# Antibody Fv variants against a Polaribacter plasmid stabilization protein

The target is a plasmid stabilization protein from Polaribacter.

Target sequence (residues cited without a prefix): MIIKWTDLAYDSFEDEIDFIINKWNKKEALKFSVLVQGFLILLEENPYLGKMSSYKGFRQFVLSTQTKIWYKIDEKMEIIYISFFWNNKKHPTNLIKYLK

Starting Fv (heavy chain H: and light chain L:, each numbered sequentially): VH: EVQLVESGGGVVQPGGSLRLSCVASGFTVSDYIMNWVRQAPGKGLEWVAFVRAYSGRKYYAESVRGRFTISRDDSKNTVFLQMDSLRPEDTAIYYCAKDLDYKFFIPPRLVFEHWGQGTLVTVSS VL: QSALTQPASVSGSPGQSITISCTGTTSDIEDLDDVSWYQQHPGKAPKAIIFDVSKRPSGISNRFSGSKFGNTASLTISGLQAEDEADYYCAALDDFLNALFGGGTKVTVL

Predicted starting complex, target first:
Amino acid sequence: MIIKWTDLAYDSFEDEIDFIINKWNKKEALKFSVLVQGFLILLEENPYLGKMSSYKGFRQFVLSTQTKIWYKIDEKMEIIYISFFWNNKKHPTNLIKYLK
Amino acid sequence: EVQLVESGGGVVQPGGSLRLSCVASGFTVSDYIMNWVRQAPGKGLEWVAFVRAYSGRKYYAESVRGRFTISRDDSKNTVFLQMDSLRPEDTAIYYCAKDLDYKFFIPPRLVFEHWGQGTLVTVSS
Amino acid sequence: QSALTQPASVSGSPGQSITISCTGTTSDIEDLDDVSWYQQHPGKAPKAIIFDVSKRPSGISNRFSGSKFGNTASLTISGLQAEDEADYYCAALDDFLNALFGGGTKVTVL
Repeated sequence: MIIKWTDLAYDSFEDEIDFIINKWNKKEALKFSVLVQGFLILLEENPYLGKMSSYKGFRQFVLSTQTKIWYKIDEKMEIIYISFFWNNKKHPTNLIKYLK
Repeated sequence: EVQLVESGGGVVQPGGSLRLSCVASGFTVSDYIMNWVRQAPGKGLEWVAFVRAYSGRKYYAESVRGRFTISRDDSKNTVFLQMDSLRPEDTAIYYCAKDLDYKFFIPPRLVFEHWGQGTLVTVSS
Repeated sequence: QSALTQPASVSGSPGQSITISCTGTTSDIEDLDDVSWYQQHPGKAPKAIIFDVSKRPSGISNRFSGSKFGNTASLTISGLQAEDEADYYCAALDDFLNALFGGGTKVTVL
């Protein structure tokens, strides 16, 4: 399947990178970027790798102790849409906004 | 074939403004990280700014922050560098450079794959 | 504020091997595999010759090789040819993932 990113996915990924640089350093930010890339390679061959969520059509995968990746599969188009990255330290009400 | 063509350079007084353009062909600019890199006469390369693929987030070298603005017009497949409050130390050849393919989605990997021929900016009183 | 340090010049005879050093901080060089090298002939735009410390872009001769040890990255040109006479720049990412270039090394073929 082909992977595509939503605008929110790009924005939330960049927020995670900025968070990691400010809290730790660039080395940890690049480790996170490599970790994301490794997951996306696996996901292309294993679209159902992430756990089905209680929110319709969304799947989630734990990338690290702080961050989950959320995605949807369009089976007709054979496209995986990376929907957003979620930091567990954010207020849960903001998660609901992303799930629309 | 990939091509990058810079334009808009010229001679300007300190405190003046210039707008550089980089017209791309052979690829879609919004799919890649696009950079401006400059080289003062007889000096080395200095990174100036980049704009990210898709999201369009903009990043600047400290030496130009608050004075320069990078932007992208996807309908014209063009990247711009608006340069305000120009200083003599901004005198350089300005190159537009295409970064690596976005499909691995890693922050800039420092692989300026294709470069334009550059456009000369001279800031003198 | 950080800078990558390169020698100002390196020279060699045709057929010899030369090595250009690029020294930075632990965070710039040692910790990550984010070093790249650029060749620039006079009046021309730079051209990428090495990325990820040791990988070559398509179309780059295997005479160019890269490595690193500690805080120093190295570019080696084997079988030196007249066309290799150029300026060479190393680059790495700074603490904020922005590009940071070395001062450049002029290679002269004697």

All structures and effects on binding described here are computational predictions, not laboratory measurements.

## Variant 1

The starting design is the first reference and receives H:Tyr59Trp, H:Tyr102Asp and H:Ile106Ala. In CDR-H2, H:Tyr59 grazes target Glu14 and Asp18. In CDR-H3, H:Tyr102 has no stable target contact and H:Ile106 rests against Gln37.

The variant is predicted to bind worse, and the reference stays. The complex cannot be modelled reliably, so neither a particular change nor a lost contact can be blamed.

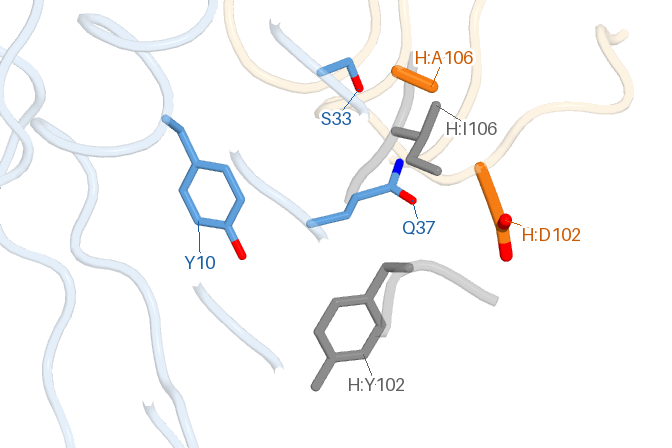
H:Ile106Ala and H:Tyr102Asp, with old side chains in gray, new ones in orange, and target Tyr10, Ser33 and Gln37 in blue. Only one of the repeated predictions is pictured each time, with dashes for its possible hydrogen bonds; a bond that most other predictions lack is treated as absent in the text.

## Variant 2

H:Tyr54His, H:Phe104Tyr and H:Phe105Pro alter aromatic residues of CDR-H2 and CDR-H3. In the reference, H:Tyr54 lies against target Tyr10, H:Phe104 against Gln37, and H:Phe105 against Trp5, Tyr10 and Phe13.

Computed binding goes up, and this variant becomes the reference. H:His54 keeps the Tyr10 contact, and H:Pro105 sits on Trp5 and Tyr10, a common pairing of proline with aromatic rings. H:Tyr104 touches Gln37 and Leu40 and hydrogen-bonds to Glu44, which a phenylalanine side chain cannot do. Target Asp18 gains a salt bridge from H:Arg52 and a hydrogen bond from H:Tyr59. The added polar bonds may explain the gain, though no change is isolated.

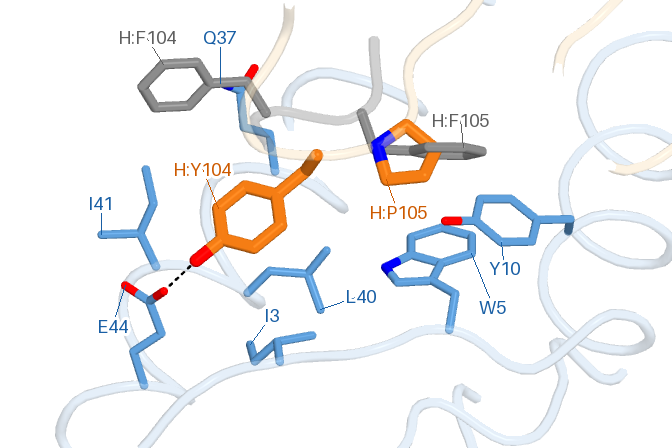
H:Phe105Pro and H:Phe104Tyr with target Trp5, Tyr10, Gln37, Leu40 and Glu44.

## Variant 3

L:Ile29Val shortens a CDR-L1 side chain that makes no consistent contact with the target.

Predicted binding goes down, and the change is not kept. No dependable placement of the Fv emerges, so contacts cannot explain the result.

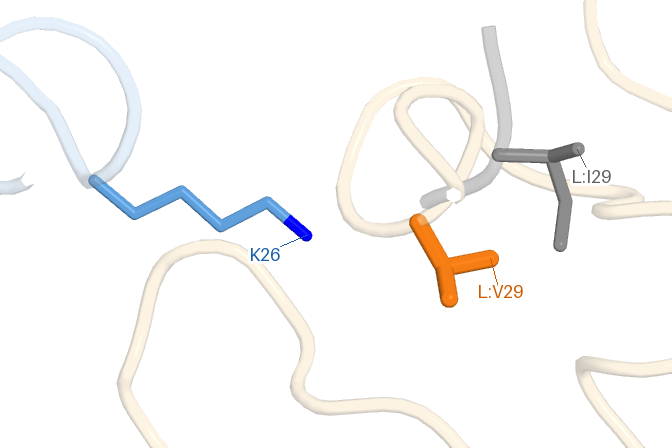
L:Ile29Val, superimposed on the earlier design's pose, with target Lys26.

## Variant 4

This variant combines H:Ser55Arg, L:Asp31Glu and L:Asp95Ser. H:Ser55 in CDR-H2 hydrogen-bonds to target Glu14, L:Asp31 in CDR-L1 lies against Lys27, and L:Asp95 in CDR-L3 brushes Ile21 and Lys26.

The combination is predicted to bind worse and is set aside. Its binding geometry is uncertain. Arginine may be too long to replace serine's close hydrogen bond, but either light-chain change could also be responsible.

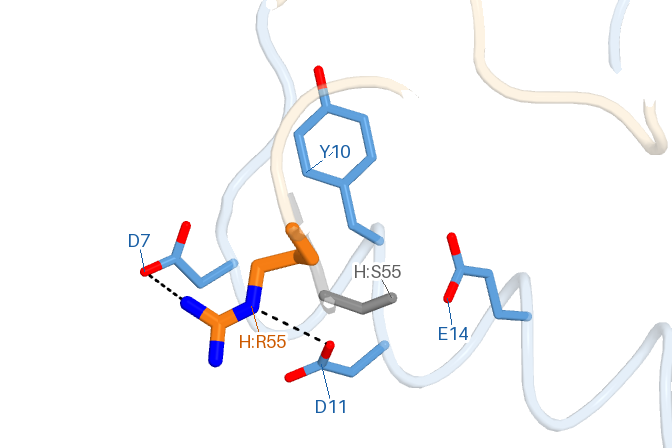
H:Ser55Arg with target Asp7, Tyr10, Asp11 and Glu14.

## Variant 5

The changes are H:Ser55Thr, H:Pro107Ala and L:Ile29Val. H:Ser55 bonds to target Glu14, H:Pro107 in CDR-H3 contacts Ile17, Leu30 and Ser33, and L:Ile29 has no regular target partner.

The variant is predicted to bind better, and all three changes enter the reference. H:Thr55 preserves the Glu14 hydrogen bond and, with its extra methyl group, also fits against Tyr10, Asp11 and Glu14. H:Ala107 nestles among Ile17, Ala29 and Leu30 while its backbone hydrogen-bonds to Ser33. L:Leu32 loses contact with Lys26 and Leu30. Because L:Ile29Val alone lowers computed binding, the heavy-chain changes are the likelier source of the gain.

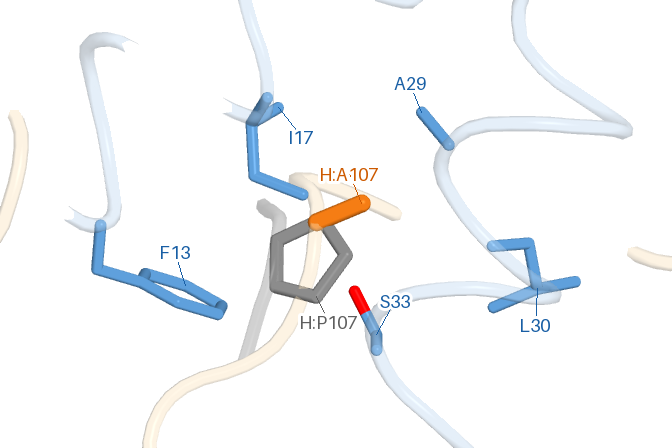
H:Pro107Ala with target Phe13, Ile17, Ala29, Leu30 and Ser33.

## Variant 6

H:Ile106Thr replaces a CDR-H3 isoleucine that now leans on target Ser33.

Computed binding rises, and the change is carried forward. H:Thr106 only skims Phe13, Ser33 and Gln37, so added contact does not explain the gain. A smaller, polar side chain may suit the polar Ser33 and Gln37 better than a purely hydrophobic one.

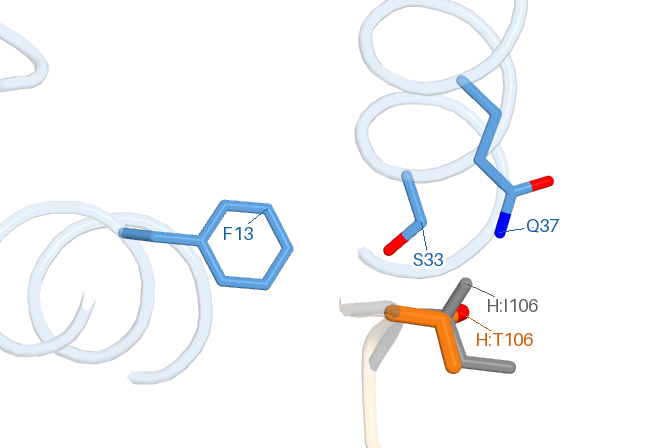
H:Ile106Thr with target Phe13, Ser33 and Gln37.

## Variant 7

H:Pro105Met and H:Ala107Leu accompany L:Asp94Glu in CDR-L3. H:Pro105 contacts target Trp5, Tyr10 and Phe13. H:Ala107 touches Ile17, Ala29 and Leu30 and bonds to Ser33, while L:Asp94 just reaches Lys26.

Computed binding drops sharply, and the reference is retained. H:Met105 lies against Val34 and Gln37 instead of the aromatic cluster, and H:Leu107 lacks the backbone bond to Ser33. L:Glu94 remains peripheral, and H:Thr55 and H:Arg57 lose interactions with Asp11. The larger CDR-H3 side chains probably disturb the loop's fit, although their separate effects are unresolved here.

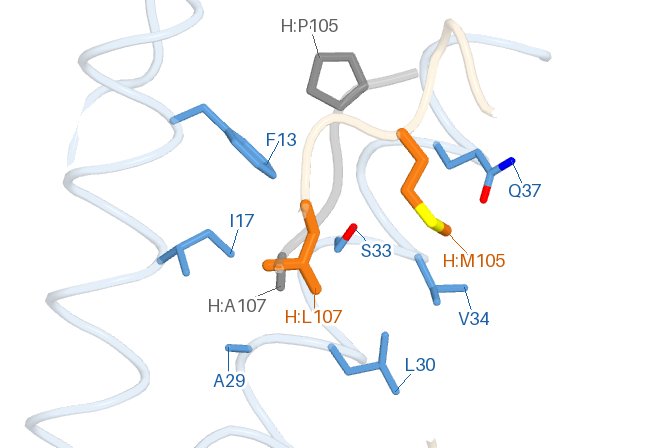
H:Ala107Leu and H:Pro105Met with target Ile17, Leu30, Ser33, Val34 and Gln37.

## Variant 8

H:Thr106Met puts a long, flexible side chain where threonine lightly touches target Phe13, Ser33 and Gln37.

The variant is predicted to bind worse, so threonine stays. H:Met106 presses against Ser33 and Gln37, and the backbones of H:Tyr104 and H:Pro105 gain hydrogen bonds to Gln37. These additions do not account for the decline. As with isoleucine, a larger nonpolar group may be a poor match for this polar patch.

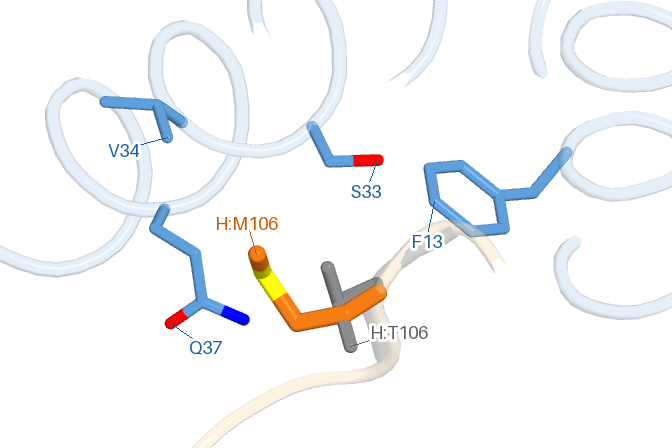
H:Thr106Met with target Phe13, Ser33, Val34 and Gln37.

## Variant 9

H:Leu110Gly removes a CDR-H3 side chain that has no persistent target contact.

Predicted binding goes up, making this the new reference. H:Gly110 does not engage the target either, but Gln37 gains contact with H:Tyr102 and hydrogen bonds from the backbones of H:Tyr104 and H:Pro105. The H:Arg52 salt bridge to Glu14, the H:His54 hydrogen bond to Tyr10 and the H:Pro105 contact with Phe13 are lost. Glycine may let the loop settle more comfortably against the target helix. The same backbone bonds appear in variant 8, so they are unlikely to be the whole explanation.

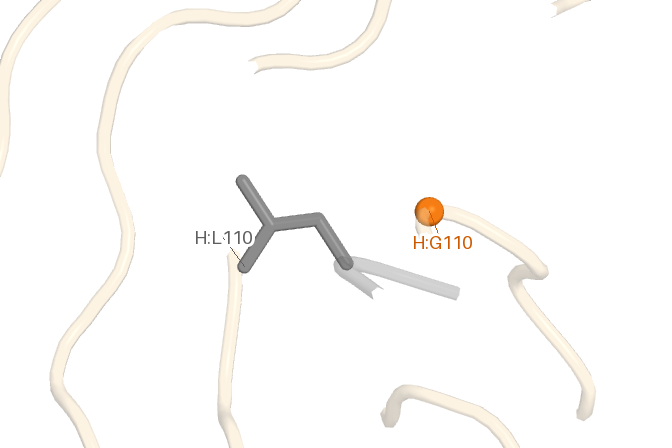
H:Leu110Gly, with no target residue near enough to be shown.

## Variant 10

Here the changes are H:Tyr104Arg, H:Thr106Asn and L:Asp28Glu. H:Tyr104 covers target Ile3, Leu40 and Glu44 and hydrogen-bonds to Gln37 and Glu44. H:Thr106 now bonds to Ser33, and L:Asp28 in CDR-L1 makes a backbone hydrogen bond to Lys26.

This variant is predicted to bind far worse and is dropped. Only glancing contacts remain at these positions: H:Arg104 with Gln37, H:Asn106 with Phe13, and L:Glu28 with Lys26. The H:Lys103 salt bridge to Glu44 and the H:Ala107 bond to Ser33 also disappear. Removing the ring from a hydrophobic patch is a plausible cause, but all three positions lose interactions.

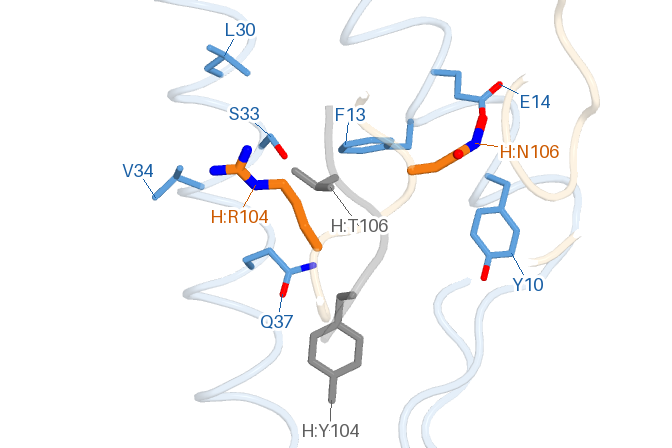
H:Tyr104Arg and H:Thr106Asn with target Tyr10, Phe13, Ser33 and Gln37.

## Variant 11

H:Tyr104Phe, H:Ala107Leu and L:Glu30Gly are made together. H:Tyr104 spans target Ile3, Leu40 and Glu44, bonding to Gln37 and Glu44. H:Ala107 touches Ile17 and bonds to Ser33, while L:Glu30 in CDR-L1 lacks a stable target partner.

Computed binding falls steeply, and none of the changes is kept. H:Phe104 still lies on Ile3, Leu40 and Glu44 and adds Ile41, but the hydrogen bonds to Gln37 and Glu44 are gone. H:Leu107 meets Leu30 and Ser33 without the backbone bond. Nonpolar contact apparently fails to compensate for the lost bonds, though the cost cannot be divided among the changes.

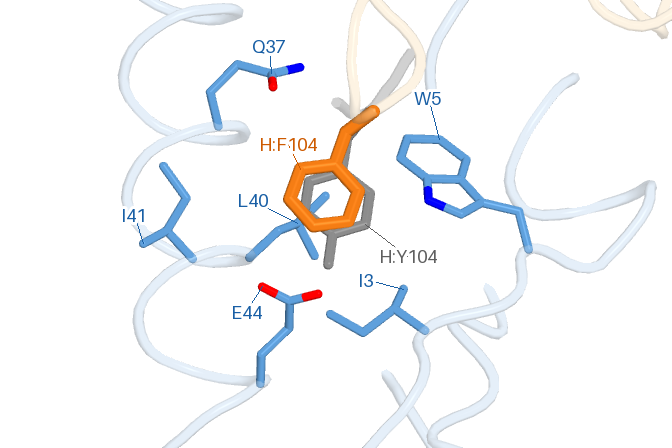
H:Tyr104Phe with target Ile3, Gln37, Leu40, Ile41 and Glu44.

## Variant 12

This variant carries H:Tyr59His, H:Lys103His and L:Ala92Asp. H:Tyr59 hydrogen-bonds to target Asp18, H:Lys103 in CDR-H3 forms a salt bridge with Glu44, and L:Ala92 in CDR-L3 grazes Lys26.

Predicted binding is much worse, and the reference stands. H:His59 has no lasting target contact, and H:His103 holds Glu44 by only a hydrogen bond. L:Asp92 gains a salt bridge to Lys26, but L:Leu93 and L:Phe96 lose contact with Leu30 and Ile21, respectively. Histidine, shorter and mostly neutral, may serve the acidic residues less well, and the light-chain losses may add to the cost.

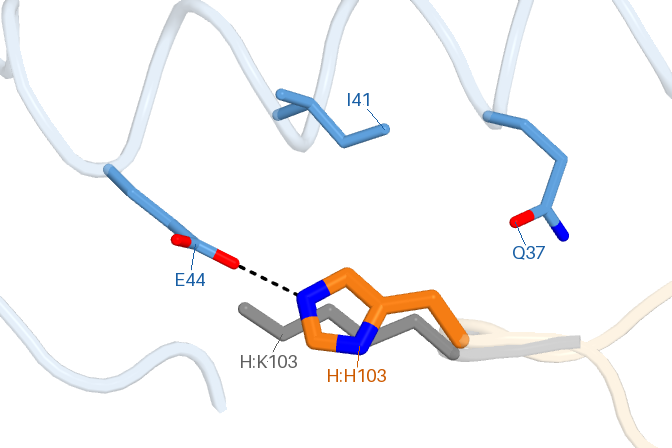
H:Lys103His with target Gln37, Ile41 and Glu44.

## Variant 13

L:Leu97Asn exchanges a CDR-L3 leucine for a polar residue of similar size. The leucine contacts target Ile21, Lys26 and Leu30.

Computed binding goes down, so leucine is retained. L:Asn97 keeps only Ile21. L:Leu93 also loses Leu30, and hydrogen bonds from H:Thr106 to Ser33 and from L:Asp28 to Lys26 disappear. An amide probably suits this largely aliphatic surface less well than leucine does.

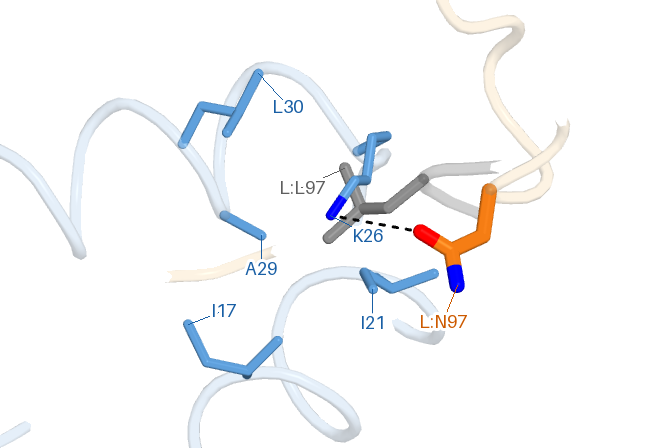
L:Leu97Asn with target Ile17, Ile21, Lys26, Ala29 and Leu30.

## Variant 14

H:Ala107Leu is made alone, enlarging the residue that touches target Ile17 and bonds through its backbone to Ser33.

The variant is predicted to bind far worse, and alanine stays. H:Leu107 reaches Ile17, Ala29 and Leu30 but loses the Ser33 bond, while Gln37 loses its H:Tyr102 contact and H:Pro105 backbone bond. Leucine likely wedges the loop away from the helix. This change could therefore explain much of the decline in variants 7 and 11.

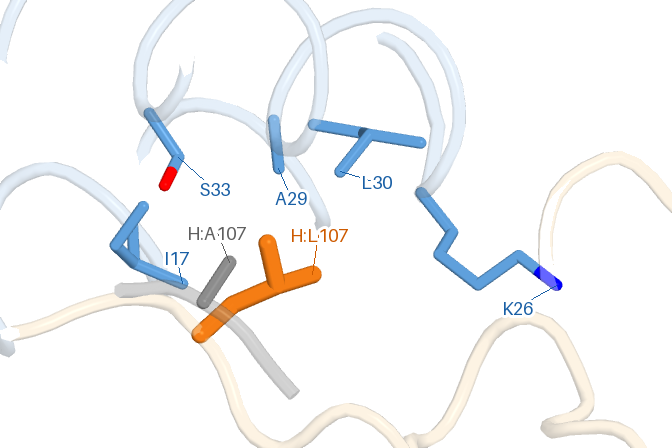
H:Ala107Leu with target Ile17, Ala29, Leu30 and Ser33.

## Variant 15

H:His54Arg replaces the CDR-H2 histidine that rests on target Tyr10.

Computed binding is essentially unchanged, and the reference keeps histidine. H:Arg54 also lies against Tyr10, although L:Asp95 loses its contacts with Asn25 and the Lys26 backbone. Both side chains have flat groups that can rest on an aromatic ring, which may explain the tolerance.

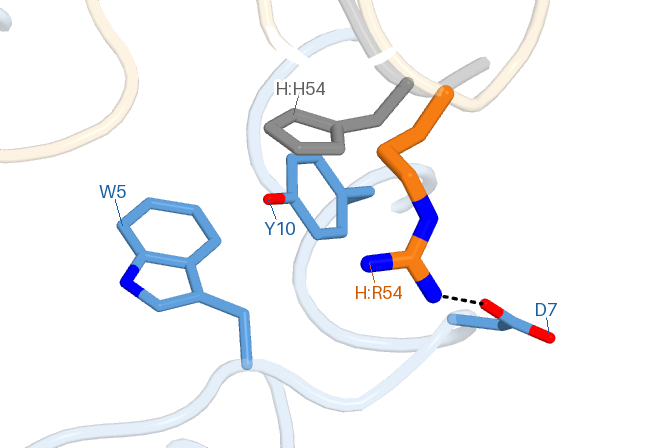
H:His54Arg with target Trp5, Asp7 and Tyr10.

## Variant 16

L:Leu93Asp introduces a negative charge into CDR-L3, where leucine contacts target Leu30 and makes a backbone hydrogen bond to Lys26.

Predicted binding worsens, and the change is not adopted. L:Asp93 lies against Lys26 and forms a salt bridge with it, but lacks the backbone bond and the Leu30 contact. The bonds from L:Asp28 to Lys26 and from H:Thr106 to Ser33 are also lost. Lys26 already pairs with L:Asp34 in the reference, so another carboxylate may add too little to offset these losses.

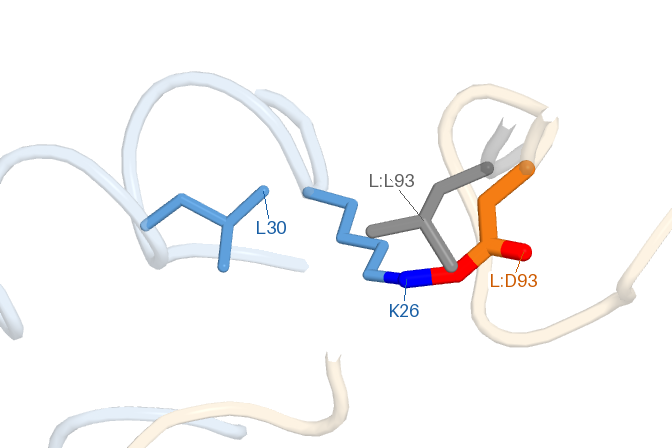
L:Leu93Asp with target Lys26 and Leu30.

## Final design and target preferences

The best design is variant 9, which has a confidently modelled interface and is predicted to bind far better than the start. It carries H:Tyr54His, H:Ser55Thr, H:Phe104Tyr, H:Phe105Pro, H:Ile106Thr, H:Pro107Ala, H:Leu110Gly and L:Ile29Val.

Final sequence: VH: EVQLVESGGGVVQPGGSLRLSCVASGFTVSDYIMNWVRQAPGKGLEWVAFVRAHTGRKYYAESVRGRFTISRDDSKNTVFLQMDSLRPEDTAIYYCAKDLDYKYPTAPRGVFEHWGQGTLVTVSS VL: QSALTQPASVSGSPGQSITISCTGTTSDVEDLDDVSWYQQHPGKAPKAIIFDVSKRPSGISNRFSGSKFGNTASLTISGLQAEDEADYYCAALDDFLNALFGGGTKVTVL

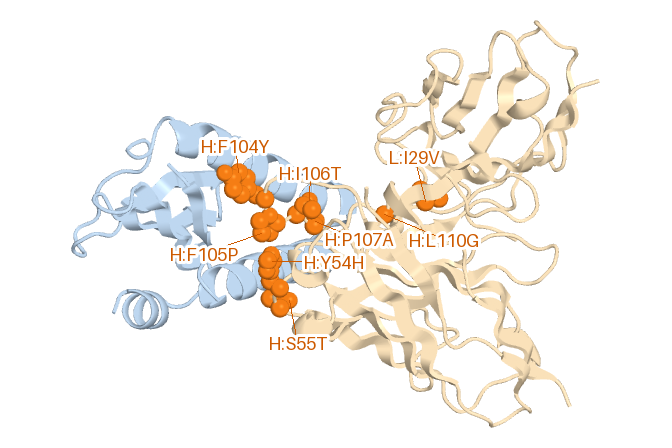
The whole final complex, with the target in pale blue, the Fv in pale orange, and side chains that differ from the start as orange spheres.

The predictions favor a CDR-H3 whose backbone lies close enough to hydrogen-bond with target Ser33 and Gln37. That arrangement goes with small, polar H:Thr106, small H:Ala107 and flexible H:Gly110. Alongside them, H:Pro105 offers a compact ring to Trp5 and Tyr10, H:Tyr104 supplies a ring for Ile3 and Leu40 and a hydroxyl for Glu44, and H:Lys103 complements Glu44's charge. Support for these last three positions comes only from combined changes.

In CDR-H2, the favored design meets the acidic stretch of Asp11, Glu14, Asp15 and Asp18 with positive H:Arg52 and H:Arg57 and the hydroxyls of H:Thr55 and H:Tyr59. Histidine and arginine serve about equally at H:54. In the light chain, L:Asp31 and L:Asp34 pair with Lys27 and Lys26, while hydrophobic L:Leu93, L:Phe96 and L:Leu97 cover Ile21 and Leu30.

The predictions disfavor leucine's bulk at H:107, larger nonpolar side chains at H:106, and polar or charged replacements for the CDR-L3 leucines, even when the exchange brings a new salt bridge.